Client: A tryptophan sits on a strand of my target, a PadR-family DNA-binding transcriptional regulator from Bacillales. What does the surface around it need from a nanobody?

The target is: MDKEMMKGNIDLILLSLVADRDLYGYEMTKKLKSLSDEAYNMSEGTLYPALKRMERKGWVTSYWSAPEGERRKKYYAITEEGGSELERKRKDWASLHDLLDKAGRAYDT

The starting nanobody is: EVQLVESGGGLVQPGRSLTLSCAASGFTIDRFDMGWYRQAPGKQRELVAAISFTGTHYADSVKGRFTISRDNAKNSIYLQMNSLRPEDTALYYCAALRGDDADSPAYWGQGTQVTVSS

Predicted structure:
Amino acid sequence: MDKEMMKGNIDLILLSLVADRDLYGYEMTKKLKSLSDEAYNMSEGTLYPALKRMERKGWVTSYWSAPEGERRKKYYAITEEGGSELERKRKDWASLHDLLDKAGRAYDT
Amino acid sequence: EVQLVESGGGLVQPGRSLTLSCAASGFTIDRFDMGWYRQAPGKQRELVAAISFTGTHYADSVKGRFTISRDNAKNSIYLQMNSLRPEDTALYYCAALRGDDADSPAYWGQGTQVTVSS
């Protein structure tokens, strides 16, 4: 995985994960590692500052939960504003894909 | 040296109020979620209240009676405890929370005793 490309898309990636279900930080890193076939290992030093930034912007909220037999963890949940931001970011990504696709067709001629 | 120092504990009658203070040194609290914990004799330490960028969390047993606050300029947090009950008797600790695990804070204070008795 290109490190700079991932860095520029941290918010899109994390919002996408929490939109699926509420997660705590370690679950997010495990899921990213799995989804990237072990190619992306987000550090705590990257993850938690990003989560705090997204919380400050109102895109996620957090709560403490201790399911039976489990240690108490801080879970993150996407907000309505976070869902709108995710939608905007996905549209931007789709536009970039379309631009690259069109540029590729120009080379086909 | 990192320190968290609690103060404001004491002996009070049921129904009265206390304000606990926690002053941090050796680090700045503005990058941490902060919490108050308590431990009654023979019991496990429990999270009482926590404060983050977007809100607060309270244990059900104290909700509506206790209020956590922070003052980043004074590098301090506070716990306003109203309508105190005998079951609130405990050693109260300030803590700086690490990541997403409430059971393993990064830093602990020494504790301040609160005793609620007639």

Consultant: We can compare each variant with the parent, meaning the best design so far. All structures and binding changes here are computed, not measured. Mutations are always in the nanobody, numbered sequentially rather than by an antibody scheme.

Client: Does Ala102Pro, in CDR3, bind more tightly than the start?

Consultant: No, it is predicted to bind about as tightly, so the start remains the parent. Proline restricts the backbone, but neither design has a reliable placement on the target, leaving no contacts to compare.

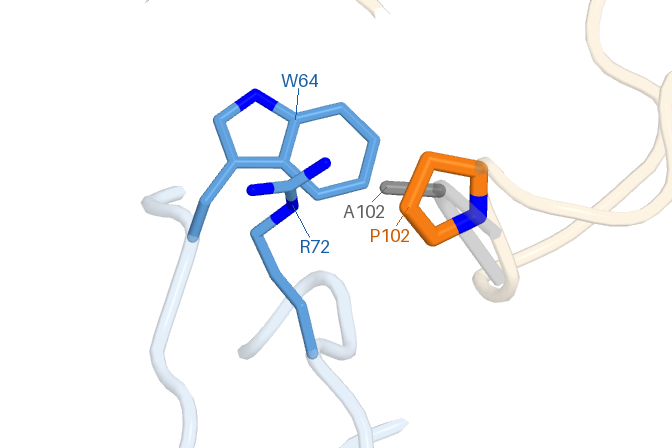
Ala102Pro with target Trp64 and Arg72, showing the old side chain in gray, the new one in orange and target residues in blue. Each close-up shows one of several predicted models, with close polar atoms joined by dashes; a bond that most other predictions lack is treated as absent in the text.

Client: Would Ser104Trp, also in CDR3, hurt the grip?

Consultant: Yes, predicted binding weakens. A bulky ring replaces a small hydroxyl group, but both poses are uncertain, so contacts cannot explain the loss.

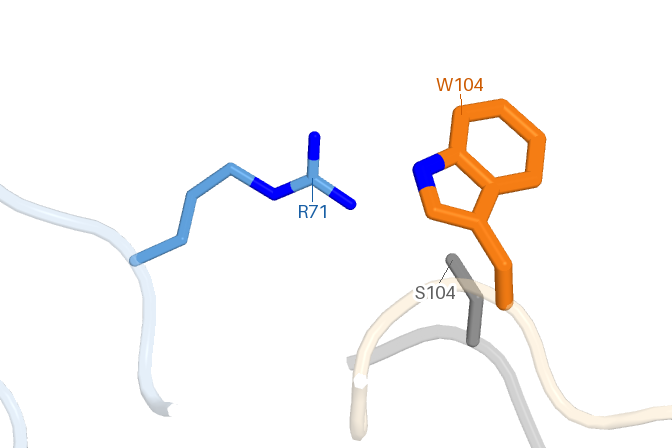
Ser104Trp with target Arg71.

Client: True or false: Ala102Arg and the parent bind about equally?

Consultant: False; the variant is predicted to bind worse. A long, positive side chain may suit this spot poorly, though there is still no dependable pose to show why.

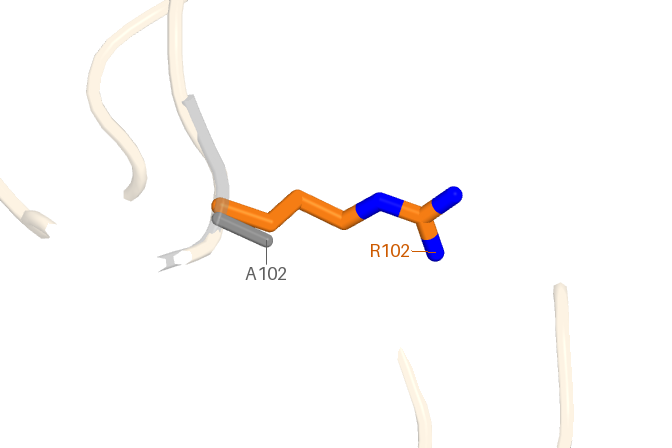
Ala102Arg, with the old binder overlaid on the new pose and no target residue near enough to draw.

Client: Is Phe53Tyr, in CDR2, predicted to be the better binder?

Consultant: No, it is comparable, and Phe53 stays. The placement is unresolved with or without the extra hydroxyl.

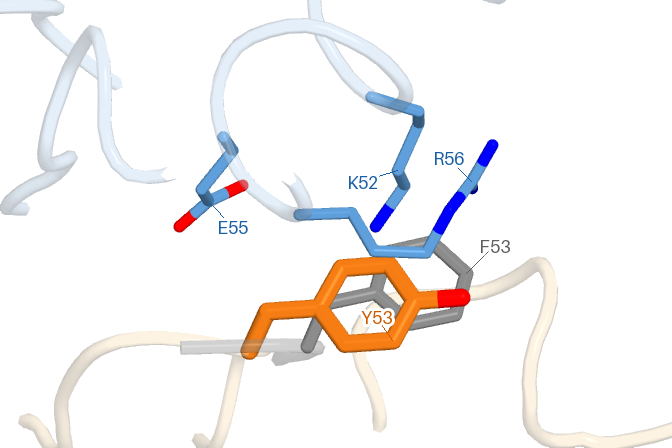
Phe53Tyr with target Lys52, Glu55 and Arg56.

Client: Does Ala102Thr bind more tightly than the parent?

Consultant: Yes, far more tightly in the prediction, and it becomes the parent. Where alanine gives no clear pose, threonine hydrogen-bonds to Arg72 in a target loop. A compact, neutral side chain with a hydroxyl probably suits that arginine, and alanine, proline and arginine all lack that combination.

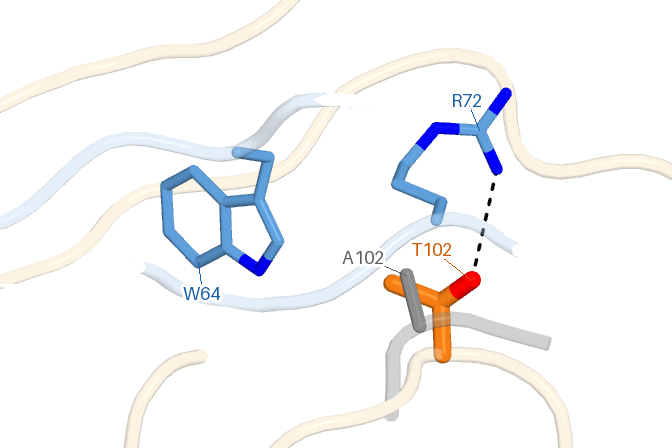
Ala102Thr with target Trp64 and Arg72.

Client: Would Arg31Asp, in CDR1, loosen the hold?

Consultant: No, it improves predicted binding and is carried forward. Arg31 only grazes Lys52 and Arg56 on a target helix, whereas Asp31 forms a salt bridge with Arg56. The likely benefit is that repulsion near this positive patch turns into attraction.

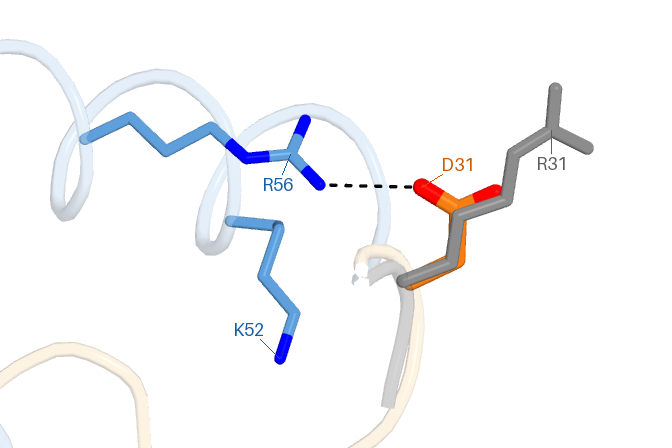
Arg31Asp with target Lys52 and Arg56.

Client: Suppose I say Phe53Thr binds about as well as the parent. True or false?

Consultant: False; predicted binding is far worse. Phe53 rests against target Glu55 and Arg56, and with threonine the pose becomes uncertain. The ring probably covers the carbon stretches of those long side chains, which threonine is too short to do.

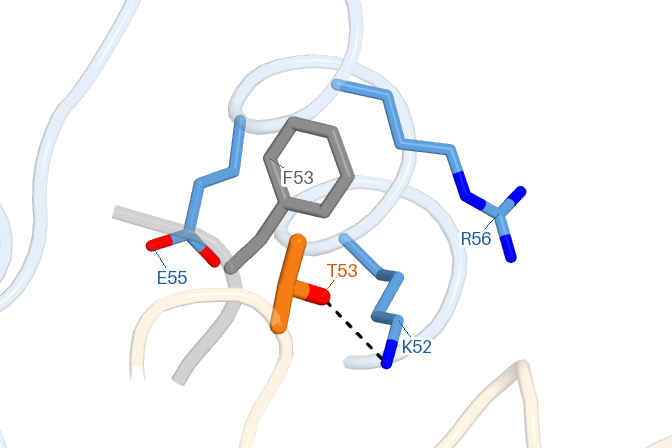
Phe53Thr with target Lys52, Glu55 and Arg56.

Client: Is Asp31Tyr expected to be the better binder?

Consultant: No, it is predicted to be far worse. The salt bridge to target Arg56 goes, and no trustworthy pose remains. Lost charge and added bulk could both contribute.

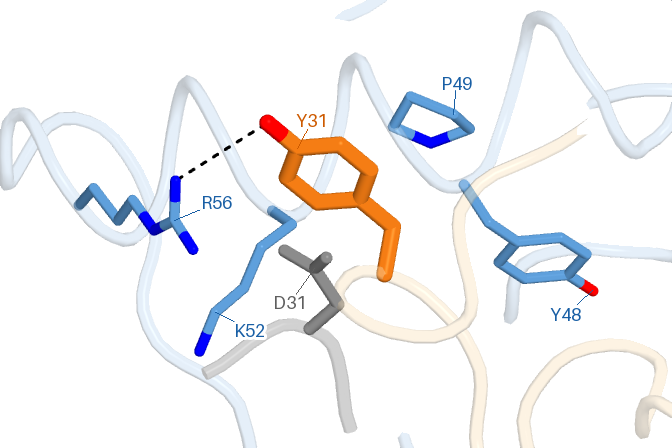
Asp31Tyr with target Tyr48, Pro49, Lys52 and Arg56.

Client: Does Phe53Glu hold the target more tightly?

Consultant: No, much less tightly, as modelled. The ring's packing on target Glu55 and Arg56 gives way to an unresolved pose. Glutamate could in principle pair with Arg56, but it offers no flat surface and may be repelled by Glu55.

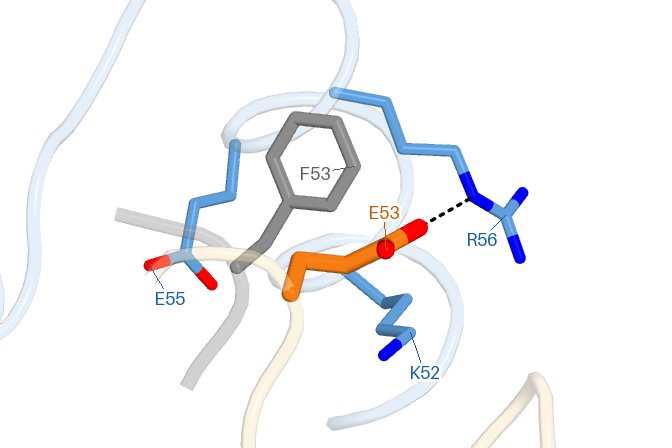
Phe53Glu with target Lys52, Glu55 and Arg56.

Client: Would Phe32Gln/Ser52Ala hurt the grip?

Consultant: No, predicted binding holds steady, and the parent stays. In CDR1, either residue at 32 just brushes target Lys52. In CDR2, Ala52 keeps serine's packing on target Trp64 but loses its hydrogen bonds to Glu55 and Ser62. The backbone bond from binder Asp30 to target Arg56 also disappears. The contacts do not explain why these losses cost so little.

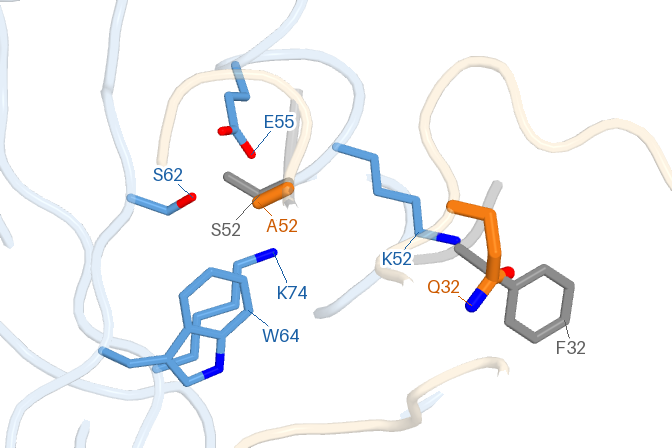
Phe32Gln/Ser52Ala with target Lys52, Glu55, Ser62, Trp64 and Lys74.

Client: Asp30Gly, in CDR1, binds about like the parent: true or false?

Consultant: False; it is computed to bind worse. Both residues hydrogen-bond to target Arg56 through the backbone, so that contact is no explanation. Glycine may loosen the loop, or the negative charge may be useful near this basic helix.

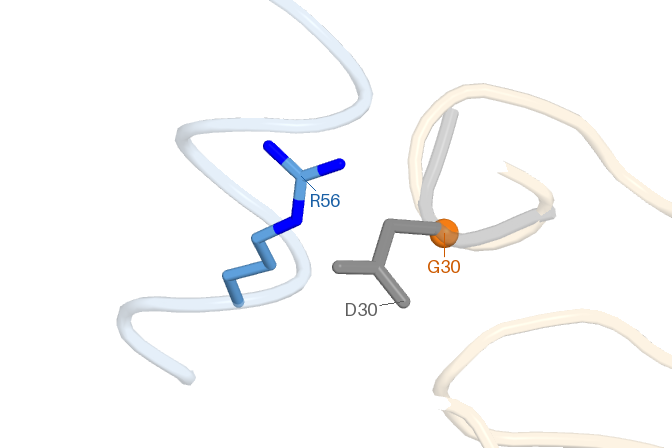
Asp30Gly with target Arg56.

Client: Is Ser52Ala/Asp103Glu predicted to beat the parent?

Consultant: No, it is predicted worse. Ala52 again lies against target Trp64 without serine's bonds to Glu55 and Ser62. In CDR3, Asp103's salt bridge to target Arg71 becomes simple packing with glutamate, and binder Thr102 loses its bond to target Arg72. The longer acid may fit poorly despite its equal charge, but neither mutation is tested alone.

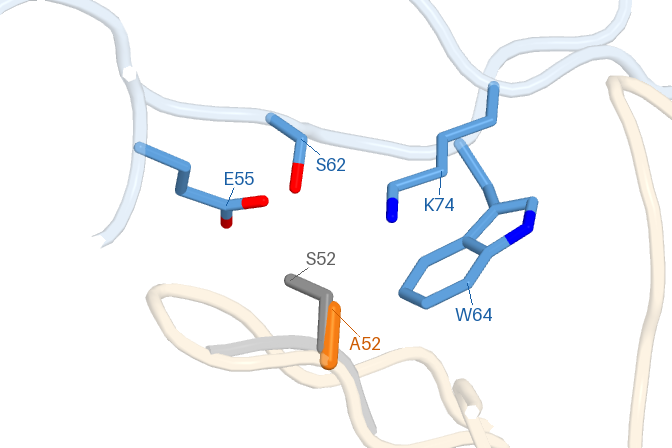
Ser52Ala with target Glu55, Ser62, Trp64 and Lys74.

Client: Does Gly55Ser/Gly99Thr bind more tightly?

Consultant: No, predicted binding is about equal, so neither is kept. Both glycines make only glancing contact, whereas Ser55 in CDR2 hydrogen-bonds to the backbone of target Ser62, and Thr99 in CDR3 leans on target Tyr48. Binder Asp100 gains packing on target Lys74 but loses its bond and packing with Gly25. Binder Thr102 loses its bond to target Arg72, and binder Asp33 comes close to the similarly charged target Glu55. The gains and losses plausibly cancel.

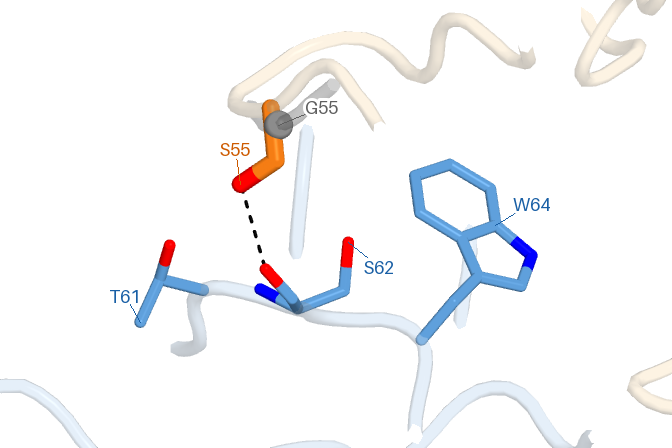
Gly55Ser with target Thr61, Ser62 and Trp64.

Client: Would Phe32Tyr weaken the hold?

Consultant: No, binding is expected to stay level, and the parent is unchanged. Either ring merely skims target Lys52, so the hydroxyl seems to have little to do.

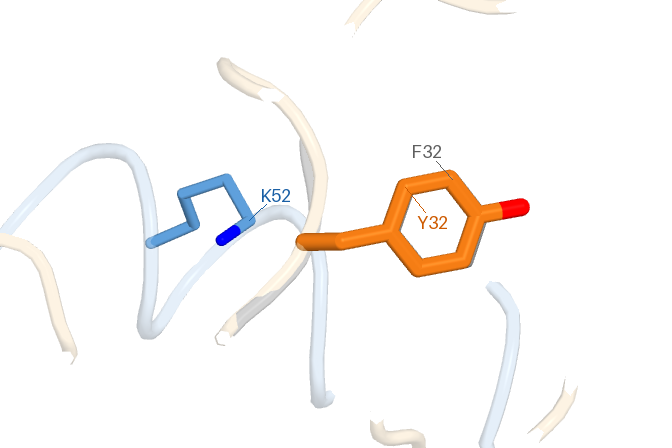
Phe32Tyr with target Lys52.

Client: True or false: Asp100Trp, in CDR3, roughly matches the parent?

Consultant: False; predicted binding is far worse. Asp100 nestles against target Tyr24, Gly25 and Tyr48. It hydrogen-bonds to Tyr48 and the backbones of Gly25 and Tyr26, and pairs backbone to backbone with Lys74. Tryptophan leaves no reliable pose. Gly25 and Tyr26 begin a helix, where free backbone NH groups typically welcome a small acid, a role a large ring is unlikely to fill.

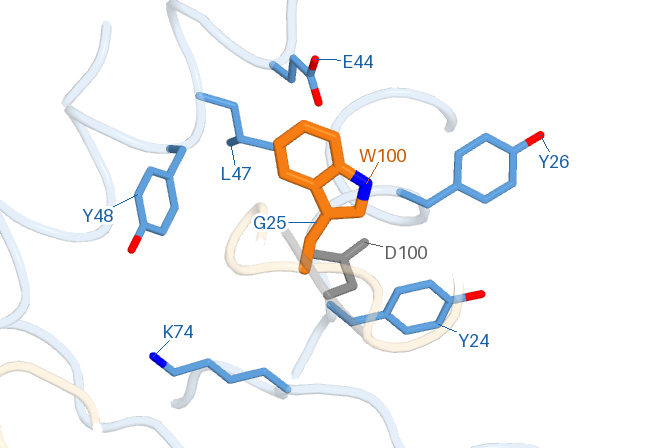
Asp100Trp with target residues including Tyr24, Gly25, Tyr26, Tyr48 and Lys74.

Client: Is His57Tyr, in CDR2, predicted to be the better binder?

Consultant: Yes, predicted better, and it becomes the parent. Both residues pack against target Trp64 and Arg72 and hydrogen-bond to Arg72, so the contacts alone do not explain the gain. Perhaps the larger ring fits those flat groups more closely.

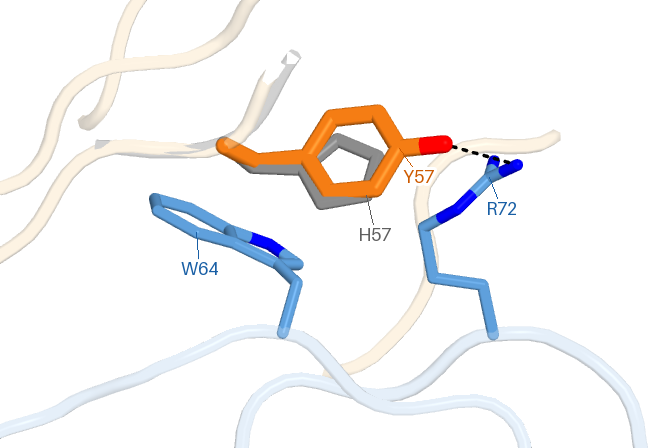
His57Tyr with target Trp64 and Arg72.

Client: Does Thr54His, in the same loop, tighten binding?

Consultant: No, modelled binding is far weaker. Histidine retains packing on target Glu55 and Thr61 and one hydrogen bond to Glu55. It loses the bond from its own backbone to Glu55 and the one to target Ser62's backbone. Binder Ser52 also loses its bonds to both residues, suggesting that the larger side chain disturbs a whole network.

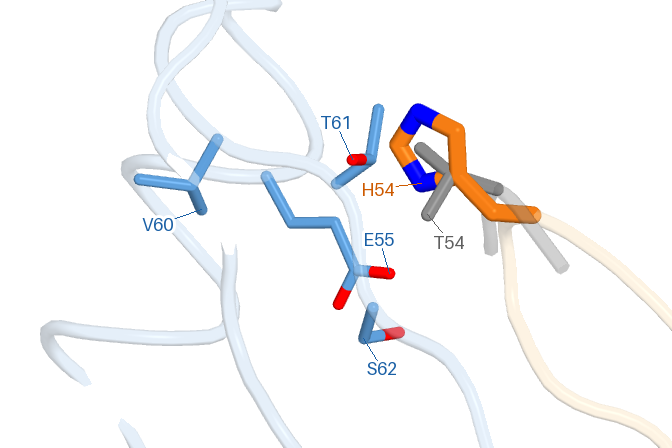
Thr54His with target Glu55, Val60, Thr61 and Ser62.

Client: Would Phe32Ser/Asp101Tyr hurt the grip?

Consultant: No, predicted binding improves, and both are kept. Position 32 has no consistent target contact before or after. In CDR3, Asp101 packs against target Lys73, while tyrosine reaches Arg71 too. Binder Leu97 and Thr102 gain packing on target Trp64, although binder Asp30 loses its backbone bond to target Arg56. The broader packing may explain the gain, but neither mutation can be credited alone.

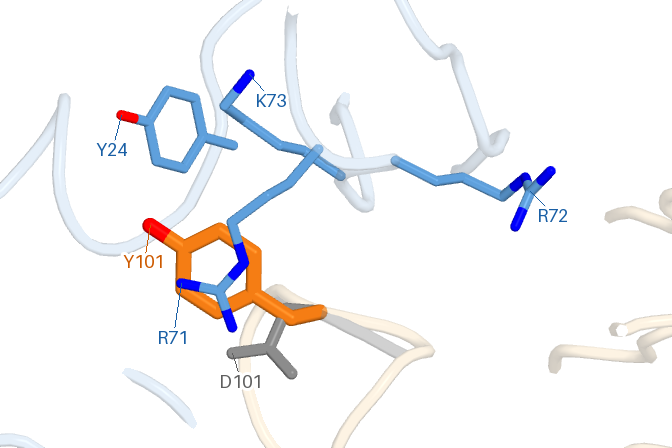
Asp101Tyr with target Tyr24, Arg71, Arg72 and Lys73.

Client: Which design comes out best overall?

Consultant: The one carrying Arg31Asp/Phe32Ser/His57Tyr/Asp101Tyr/Ala102Thr. It is predicted to bind far better than the start, with a confidently modelled interface.

Its sequence is: EVQLVESGGGLVQPGRSLTLSCAASGFTIDDSDMGWYRQAPGKQRELVAAISFTGTYYADSVKGRFTISRDNAKNSIYLQMNSLRPEDTALYYCAALRGDYTDSPAYWGQGTQVTVSS

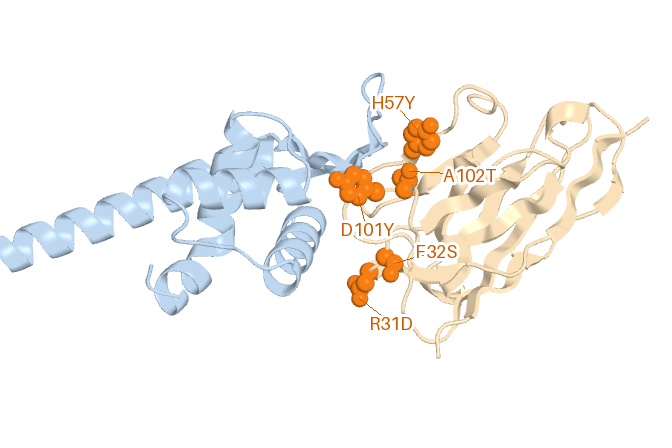
The final complex, with the target in pale blue, the binder in pale orange and side chains that differ from the start as orange spheres.

Client: So what does this target want from a binder?

Consultant: The predictions favor surrounding target Trp64, here with the binder's Asp33, Ala50, Ser52, Tyr57, Leu97 and Thr102. They favor short acids in specific places: binder Asp31, Asp33 and Asp103 pair with target Arg56, Lys74 and Arg71 respectively, while Asp100 meets the backbone at the start of a target helix.

Aromatic rings suit binder positions 53 and 57, and possibly 101, where they lie against long charged side chains. Small hydroxyl-bearing residues supply hydrogen bonds, especially Thr102 to target Arg72 and Thr54 to target Glu55 and Ser62. The evidence for needing serine at binder position 52 is mixed, and position 32 appears tolerant.

In the binder, the predictions argue against bulk at 54 or 100, arginine at 31 or 102, tyrosine at 31, glycine at 30, and trading the ring at 53 for threonine or glutamate. Even on this basic surface, an acid seems to help only where its position and reach fit.